# Substitutions in a helical minibinder against Endozoicomonas CutA

The binder covers a largely polar surface of the cation tolerance protein CutA from Endozoicomonas. This surface comprises one face of a helix, the end of a second helix, adjoining loops and a stretch of strands. The binder is a 70-residue miniprotein that presents two helices to it. All structures and binding effects described here come from computation, and none is a measurement.

Target sequence: MKNSTEFCMVQTTCPNQQEADAHARAIIKKRLGACVQSSPIHSYYMWEGEVQSDSEVLLRIKTTCERYTALEQYLKAEHSYDVPQVIMIPIENGLPEYLDWVREETTLSSQ

Starting binder sequence: GEELAEMLRRIVKMLMKMLAEVQRDRRRAEREGSGYSEGEIAALRRMEAILERMLDYYLRLLDEAEDALQ

The predicted pose of the binder on its target:
């Protein structure tokens, strides 16, 4: 059984699919995540005294805790929201071959 | 190289913000009882389409500029 503190899933939300796709492609190309999955969602929150609702796109990003800070920095810099949701959820356990793949795809090549 | 990529990233971020705002306004305008005319809704739809095309164009340019840095 692998130590689950090595891997994490990071969640962020985007205002539309076009931005979500752009972030997903960039995250993969920069090896900030191995896999980015998107889902349409409805978000509800309090704003200026009223409950607001928005259609958004949720990104679930499979990565390593080692890469989290770089991923957070990317999202802070490139996301359209001034204060985007960026939440890390440690992965307690997973199929070993899958987790090995996540490590491989988030390792920066020196060669 | 890197200065071009950084400029393109700023342009992309600006377009993403504008698109999100226009989409929010269009969705509000399309709600029943909003008070927006059909012409105003059509104008928001046109602006949204223009921003989508501009964002796509600049995303391709950004990809090229970042690939050139490799």
């Amino acid at each position: 059984m692998k130590n689950s503190t090595e891997f994490c899933m990071v969640q962020t939300t985007c205002p539309n699919q076009q931005e979500a796709d752009a972030h997903a492609r960039a995250i993969i190309k920069k090896r900030l995540g191995a896999c980015v999955q998107s889902s349409p969602i409805h978000s509800y929150y309090m704003w200026e005294g009223e409950v607001q609702s928005d259609s958004e796109v949720l990104l679930r990003i499979k990565t390593t805790c080692e890469r989290y800070t770089a991923l957070e920095q990317y999202l802070k810099a490139e996301h359209s929201y001034d204060v985007p949701q960026v939440i890390m959820i440690p992965i307690e356990n997973g199929l070993p071959e899958y987790l090995d793949w996540v490590r491989e795809e988030t390792t920066l090549s020196s060669q | 190289g890197e200065e071009l990529a950084e400029m393109l990233r700023r342009i992309v971020k600006m377009l993403m913000k504008m698109l999100a705002e226009v989409q929010r306004d269009r969705r509000r305008a399309e709600r029943e009882g909003s008070g927006y005319s059909e012409g105003e809704i059509a104008a928001l739809r046109r602006m949204e389409a223009i921003l989508e095309r501009m964002l796509d164009y600049y995303l391709r340019l950004l990809d090229e500029a970042e690939d050139a840095l490799q």

Each mutant is compared with the parent sequence, meaning the best design so far, which is replaced only when a mutant improves on it. Residues of the target are marked "target" or "CutA"; all others belong to the binder.

## Lys17→Tyr + Glu66→Asp

Lys17→Tyr + Glu66→Asp is predicted to destabilize the complex. In the first helix, Lys17 lies against target Ser80 and forms a salt bridge with target Asp82, whereas tyrosine only grazes the serine. In the second helix, the shorter Asp66 loses the salt bridge to target Lys30. Either loss could contribute.

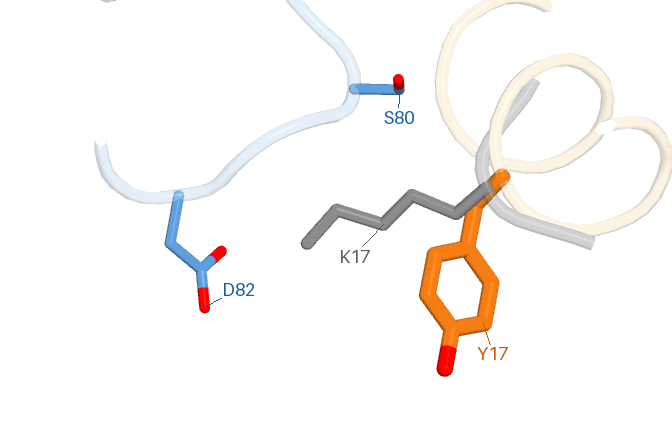
Lys17→Tyr beside target Ser80 and Asp82, with the old side chain gray, the new one orange and target residues blue. Dashes in these pictures mark polar contacts in a single prediction; the text follows the consensus of the predictions, so the two can differ.

## Lys17→Glu

With Lys17→Glu alone, predicted affinity falls sharply, and the binder cannot be placed reliably. Reversing the charge removes the partner of target Asp82 and probably makes the two sites repel each other.

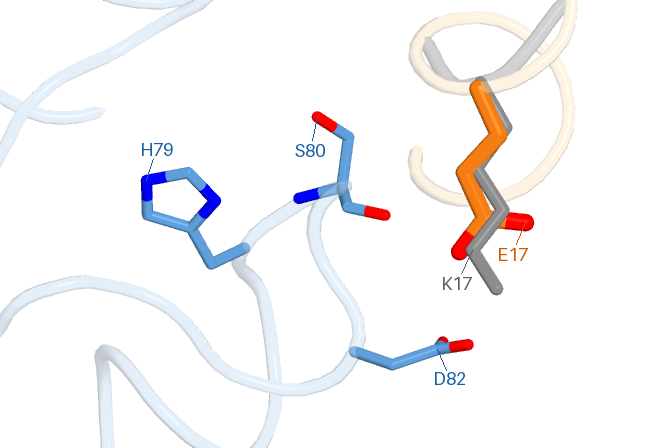
Lys17→Glu superimposed on the parent's pose, near target His79, Ser80 and Asp82.

## Glu52→Ala + Asp63→Glu

Glu52→Ala + Asp63→Glu leaves predicted affinity about the same. In the second helix, Ala52 gives up a backbone hydrogen bond with target Gln18, while the longer Glu63 keeps the salt bridge to target Lys29 and also reaches target Arg25. The effects may cancel, or both may be small. The parent sequence stays.

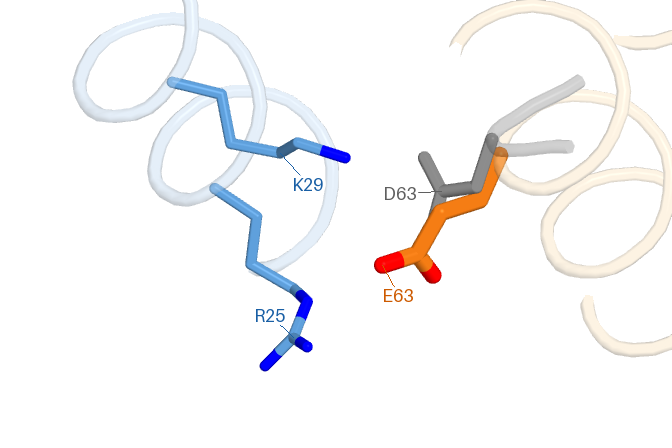
Asp63→Glu with target Arg25 and Lys29.

## Arg9→Glu + Arg27→Asn

The mutant Arg9→Glu + Arg27→Asn is predicted to bind far more weakly, with no dependable binding geometry. Arg9 sits near the like charge of target Lys30, which might seem to invite an acid, but it also rests against target Glu78, which an acid could repel. Arg27, further along the first helix, only brushes target Ser55. Their effects cannot be separated.

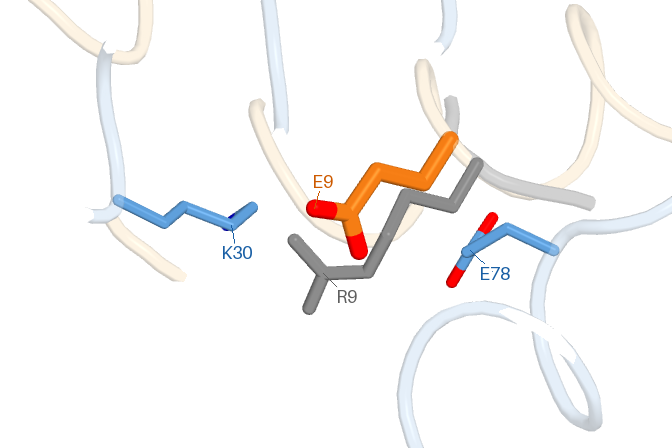
Arg9→Glu with target Lys30 and Glu78.

## Lys13→His + Tyr57→Phe

Lys13→His + Tyr57→Phe is predicted to stabilize the complex. Like the lysine, His13 lies against target Glu78, but its backbone hydrogen-bond partner is target His79 instead of target Ala77. Its ring may suit the place where this target helix gives way to a loop. Residue 57, in the second helix, has no persistent target contact in either form, though an indirect effect is possible.

Elsewhere, Lys17 and Arg31 gain hydrogen bonds to the backbone of target Ser80 and Ser53, respectively. Arg9 loses contact with target Glu78, and Glu66 loses its salt bridge. Both substitutions are carried into the parent sequence.

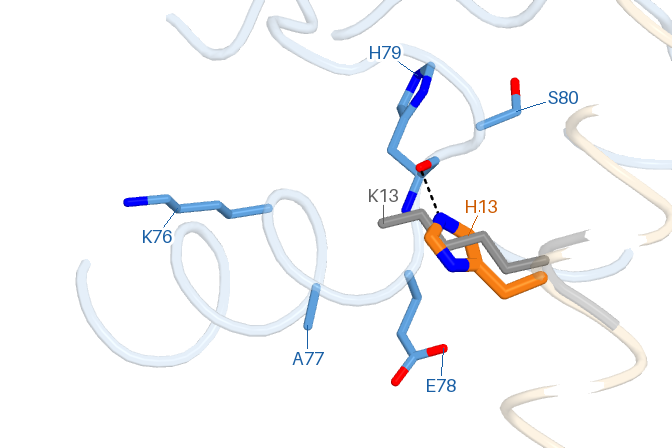
Lys13→His beside target Lys76, Ala77, Glu78, His79 and Ser80.

## Lys17→Met + Leu55→Asn

Predicted affinity drops steeply for Lys17→Met + Leu55→Asn, and the model finds no trustworthy pose. Methionine resembles lysine in shape but cannot form its salt bridge to target Asp82. In the second helix, asparagine replaces a leucine that rests against target Gln18 with a smaller, polar group. Both changes plausibly matter.

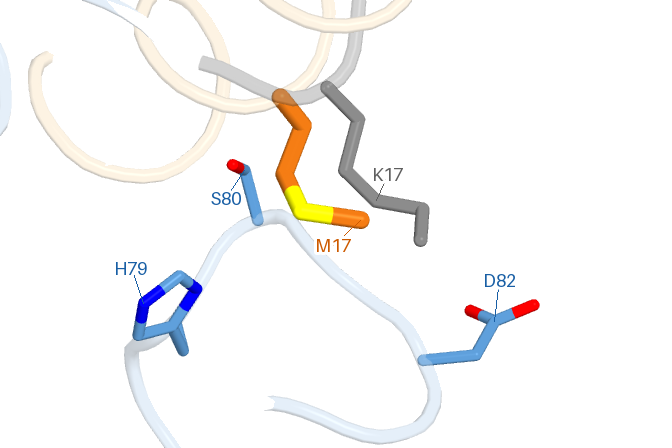
Lys17→Met near target His79, Ser80 and Asp82.

## Arg27→Ser + Leu55→Ala

Arg27→Ser + Leu55→Ala is predicted to destabilize the complex severely, leaving the binder's position uncertain. In the parent sequence, Arg27 now hydrogen-bonds to the backbone of target Ser55, and Leu55 covers target Gln18. Both replacements are probably too short for these roles.

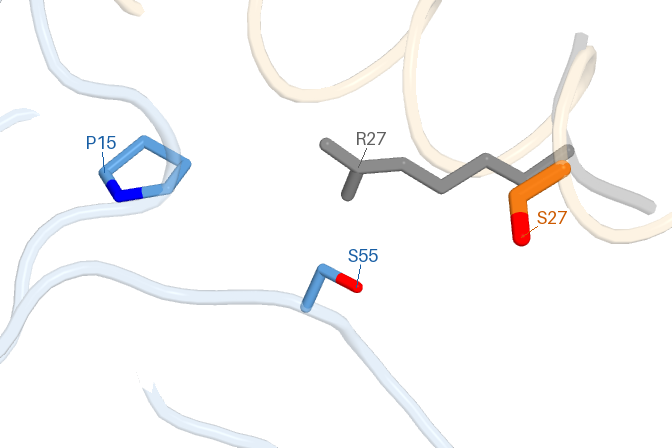
Arg27→Ser with target Pro15 and Ser55.

## Leu55→Val + Glu66→Asp

Leu55→Val + Glu66→Asp is predicted to bind more weakly. Valine still meets target Gln18, while Asp66 loses an already marginal contact with target Lys30. Asp56 gains a hydrogen bond to target Gln18, but Met16 leaves target His23 and Asp67 loses its salt bridge to target Lys29. The smaller, β-branched valine may alter how the helices sit, although its effect is not isolated.

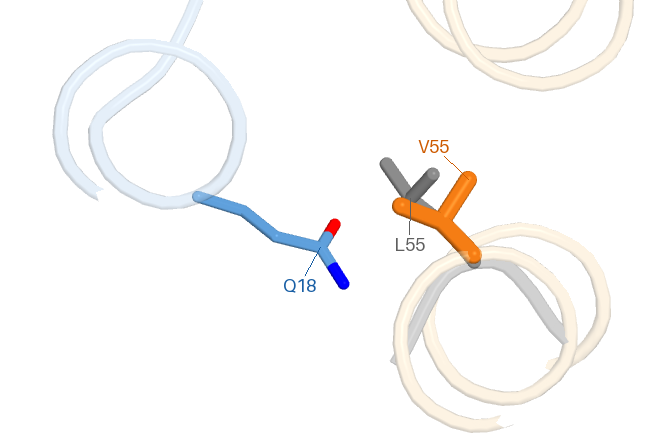
Leu55→Val against target Gln18.

## Arg28→His + Asp56→Trp

For Arg28→His + Asp56→Trp, predicted affinity falls. Arg28, late in the first helix, lightly touches target Trp47 and Gln52, and Asp56 grazes target Gln18; neither replacement holds a contact. Glu52 trades its backbone hydrogen bond with target Gln18 for side-chain contacts, and Leu55 loses that residue, perhaps because the neighboring tryptophan is bulky.

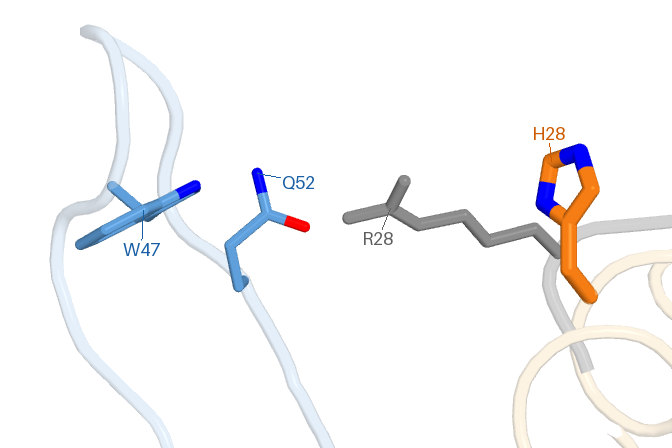
Arg28→His with target Trp47 and Gln52.

## Leu19→Arg

Predicted affinity rises with Leu19→Arg. The leucine, in the first helix, scarcely reaches target Asn16 and Gln18. Arginine hydrogen-bonds to both and lies along the asparagine, suggesting that these amides favor a long hydrogen-bond donor over a hydrocarbon.

Gln23 shifts its packing from target Asn16 to target Pro15, whose backbone it now hydrogen-bonds, and Arg27 settles against target Ser55. Lys17 loses its hydrogen bond to target Ser80 but keeps its salt bridge. Arg19 joins the parent sequence.

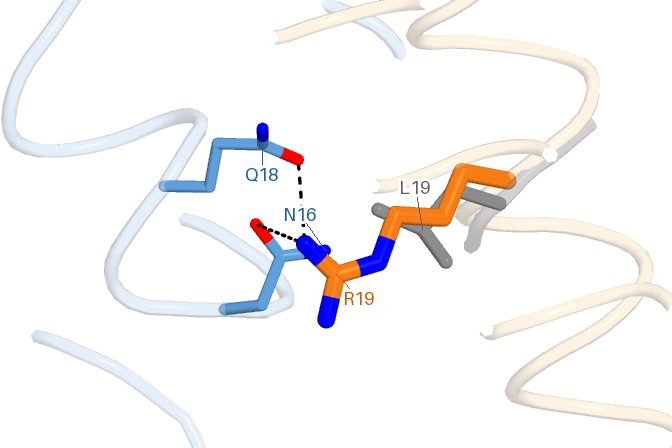
Leu19→Arg with target Asn16 and Gln18.

## Arg27→Met

Arg27→Met has little effect on predicted affinity and is not retained. Methionine gives up the hydrogen bond and packing at target Ser55 and leans on target Asp54 instead. Neither that bond nor a positive charge appears essential here.

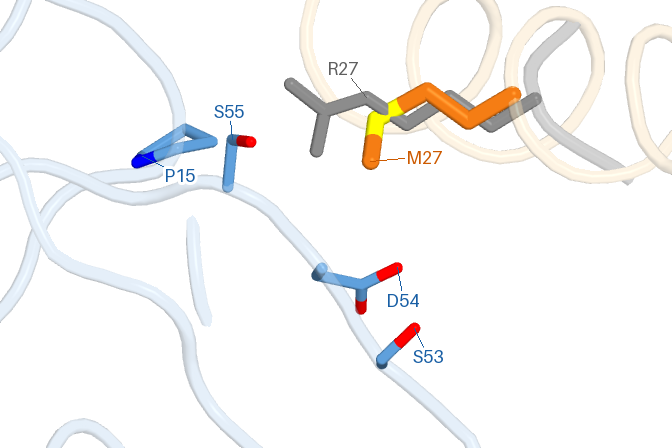
Arg27→Met among target Pro15, Ser53, Asp54 and Ser55.

## Arg19→Asn + Arg27→Met

The pair Arg19→Asn + Arg27→Met is predicted to destabilize the complex. Asn19 makes only glancing contact with target Asn16 and Gln18, as does Met27 with target Ser55, and Gln23 no longer rests on target Pro15. Because Arg27→Met alone is about neutral, position 19 is the likely cause: asparagine is polar but apparently too short.

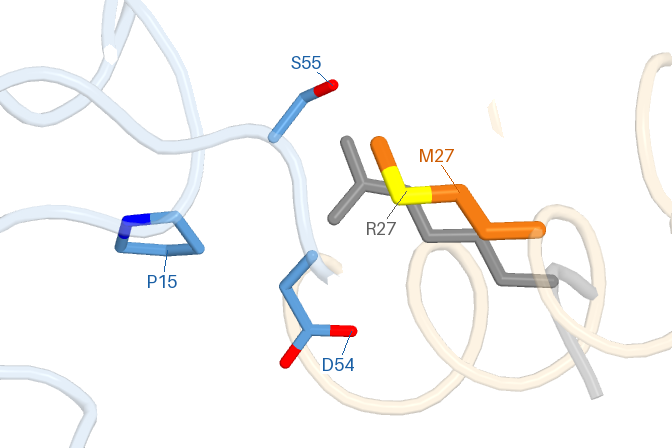
Arg27→Met with target Pro15, Asp54 and Ser55.

## Lys17→His

With Lys17→His, the binder is predicted to bind more weakly. Histidine hydrogen-bonds to the backbone of target Ser80, but loses the packing there and the salt bridge to target Asp82. Being shorter and mostly uncharged, it seems unable to stand in for lysine, consistent with the tyrosine, glutamate and methionine mutants.

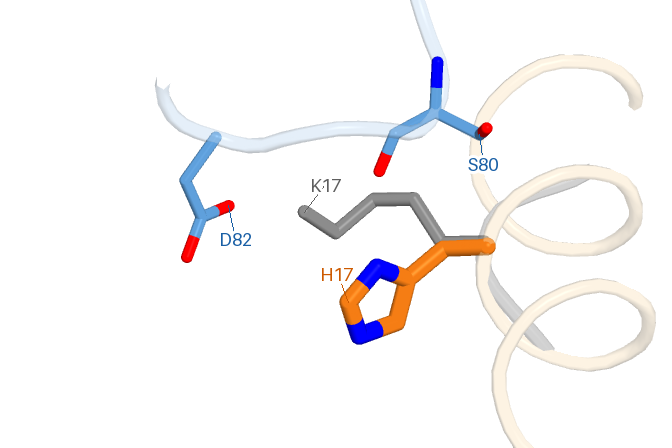
Lys17→His beside target Ser80 and Asp82.

## Arg31→Gln

Predicted affinity is essentially unchanged by Arg31→Gln, so the parent sequence stands. From the binder's loop, arginine hydrogen-bonds to target Gln52 and the backbone of target Ser53, and pairs with target Asp54. Glutamine keeps none of this. The contacts do not explain the tolerance, though exposed polar bonds may offer little advantage over those with water.

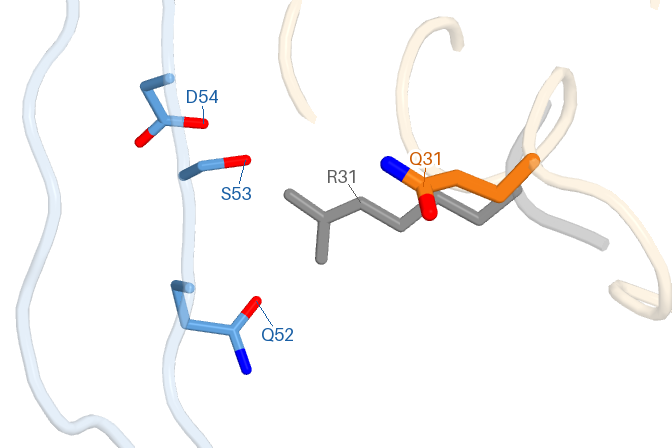
Arg31→Gln with target Gln52, Ser53 and Asp54.

## Arg19→Ser + Leu55→His

Arg19→Ser + Leu55→His is predicted to bind much more weakly. Serine loses the arginine's hold on target Asn16 and Gln18, and Arg31 loses its bond to target Gln52. His55 stays against target Gln18, and both it and Asp56 gain hydrogen bonds to that residue. These apparently do not compensate, and the histidine may carry a cost of its own.

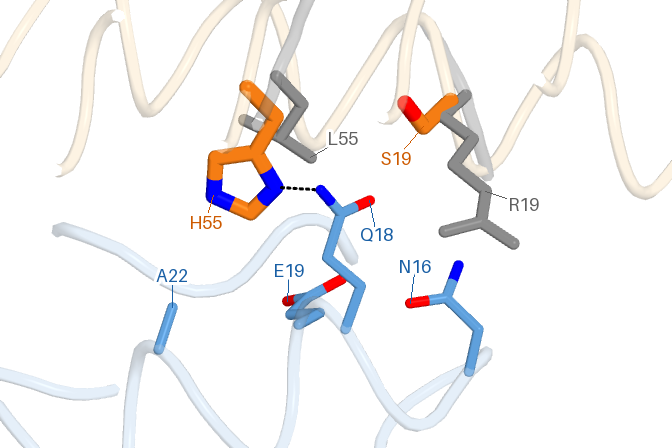
Leu55→His and Arg19→Ser with target Asn16, Gln18, Glu19 and Ala22.

## Arg28→Phe + Glu52→Lys

Arg28→Phe + Glu52→Lys lowers predicted affinity. Arg28 now lies against target Trp47, where a cation can interact favorably with the aromatic ring, but phenylalanine makes no lasting contact. Lys52 keeps the backbone hydrogen bond with target Gln18 and adds packing. Asp56 also bonds to that glutamine, while Arg31 loses its salt bridge. Losing the tryptophan contact is a plausible but unproven cause.

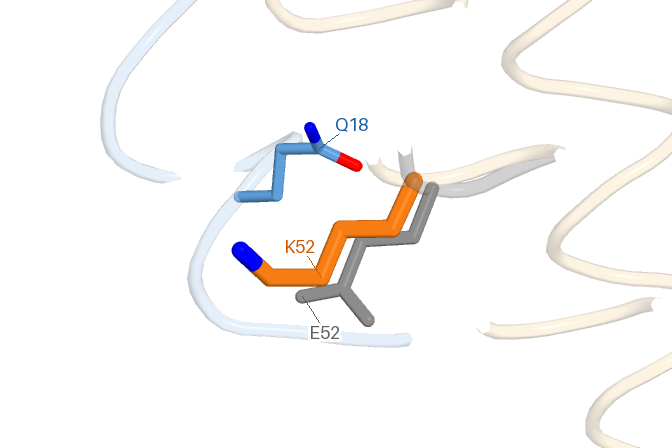
Glu52→Lys beside target Gln18.

## The final design

The best design carries Lys13→His + Leu19→Arg + Tyr57→Phe. It is predicted to bind far more tightly than the starting design, with a confidently modelled interface.

Final binder sequence: GEELAEMLRRIVHMLMKMRAEVQRDRRRAEREGSGYSEGEIAALRRMEAILERMLDFYLRLLDEAEDALQ

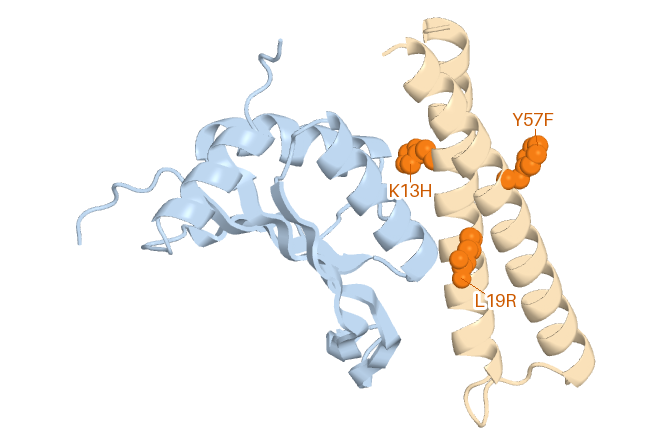
The final complex, with CutA pale blue, the binder pale orange and side chains that differ from the start as orange spheres.

## What CutA asks of a binder

The predictions most clearly favor two long, basic side chains on the first helix: Lys17, pairing with target Asp82, and Arg19, hydrogen-bonding to target Asn16 and Gln18. They also favor His13 against the backbone around target Glu78, although it is tested only together with Phe57. Leucine appears preferable at position 55, against target Gln18, and arginine at position 28, against target Trp47, but both inferences rest on double mutants.

The modelled interface also has Met16 against target Glu19 and His23, Ala20 and Gln23 against target Pro15, Leu59 against target Ala22, and Arg10 paired with target Glu78; none of these is varied. Acids at positions 63 and 67 complement the basic patch of target Arg25 and Lys29. Position 27 tolerates methionine, and position 31 glutamine.

The predictions disfavor removing or especially reversing the charge at position 17, shortening residue 19 and, less certainly, replacing Leu55 with a smaller or polar residue.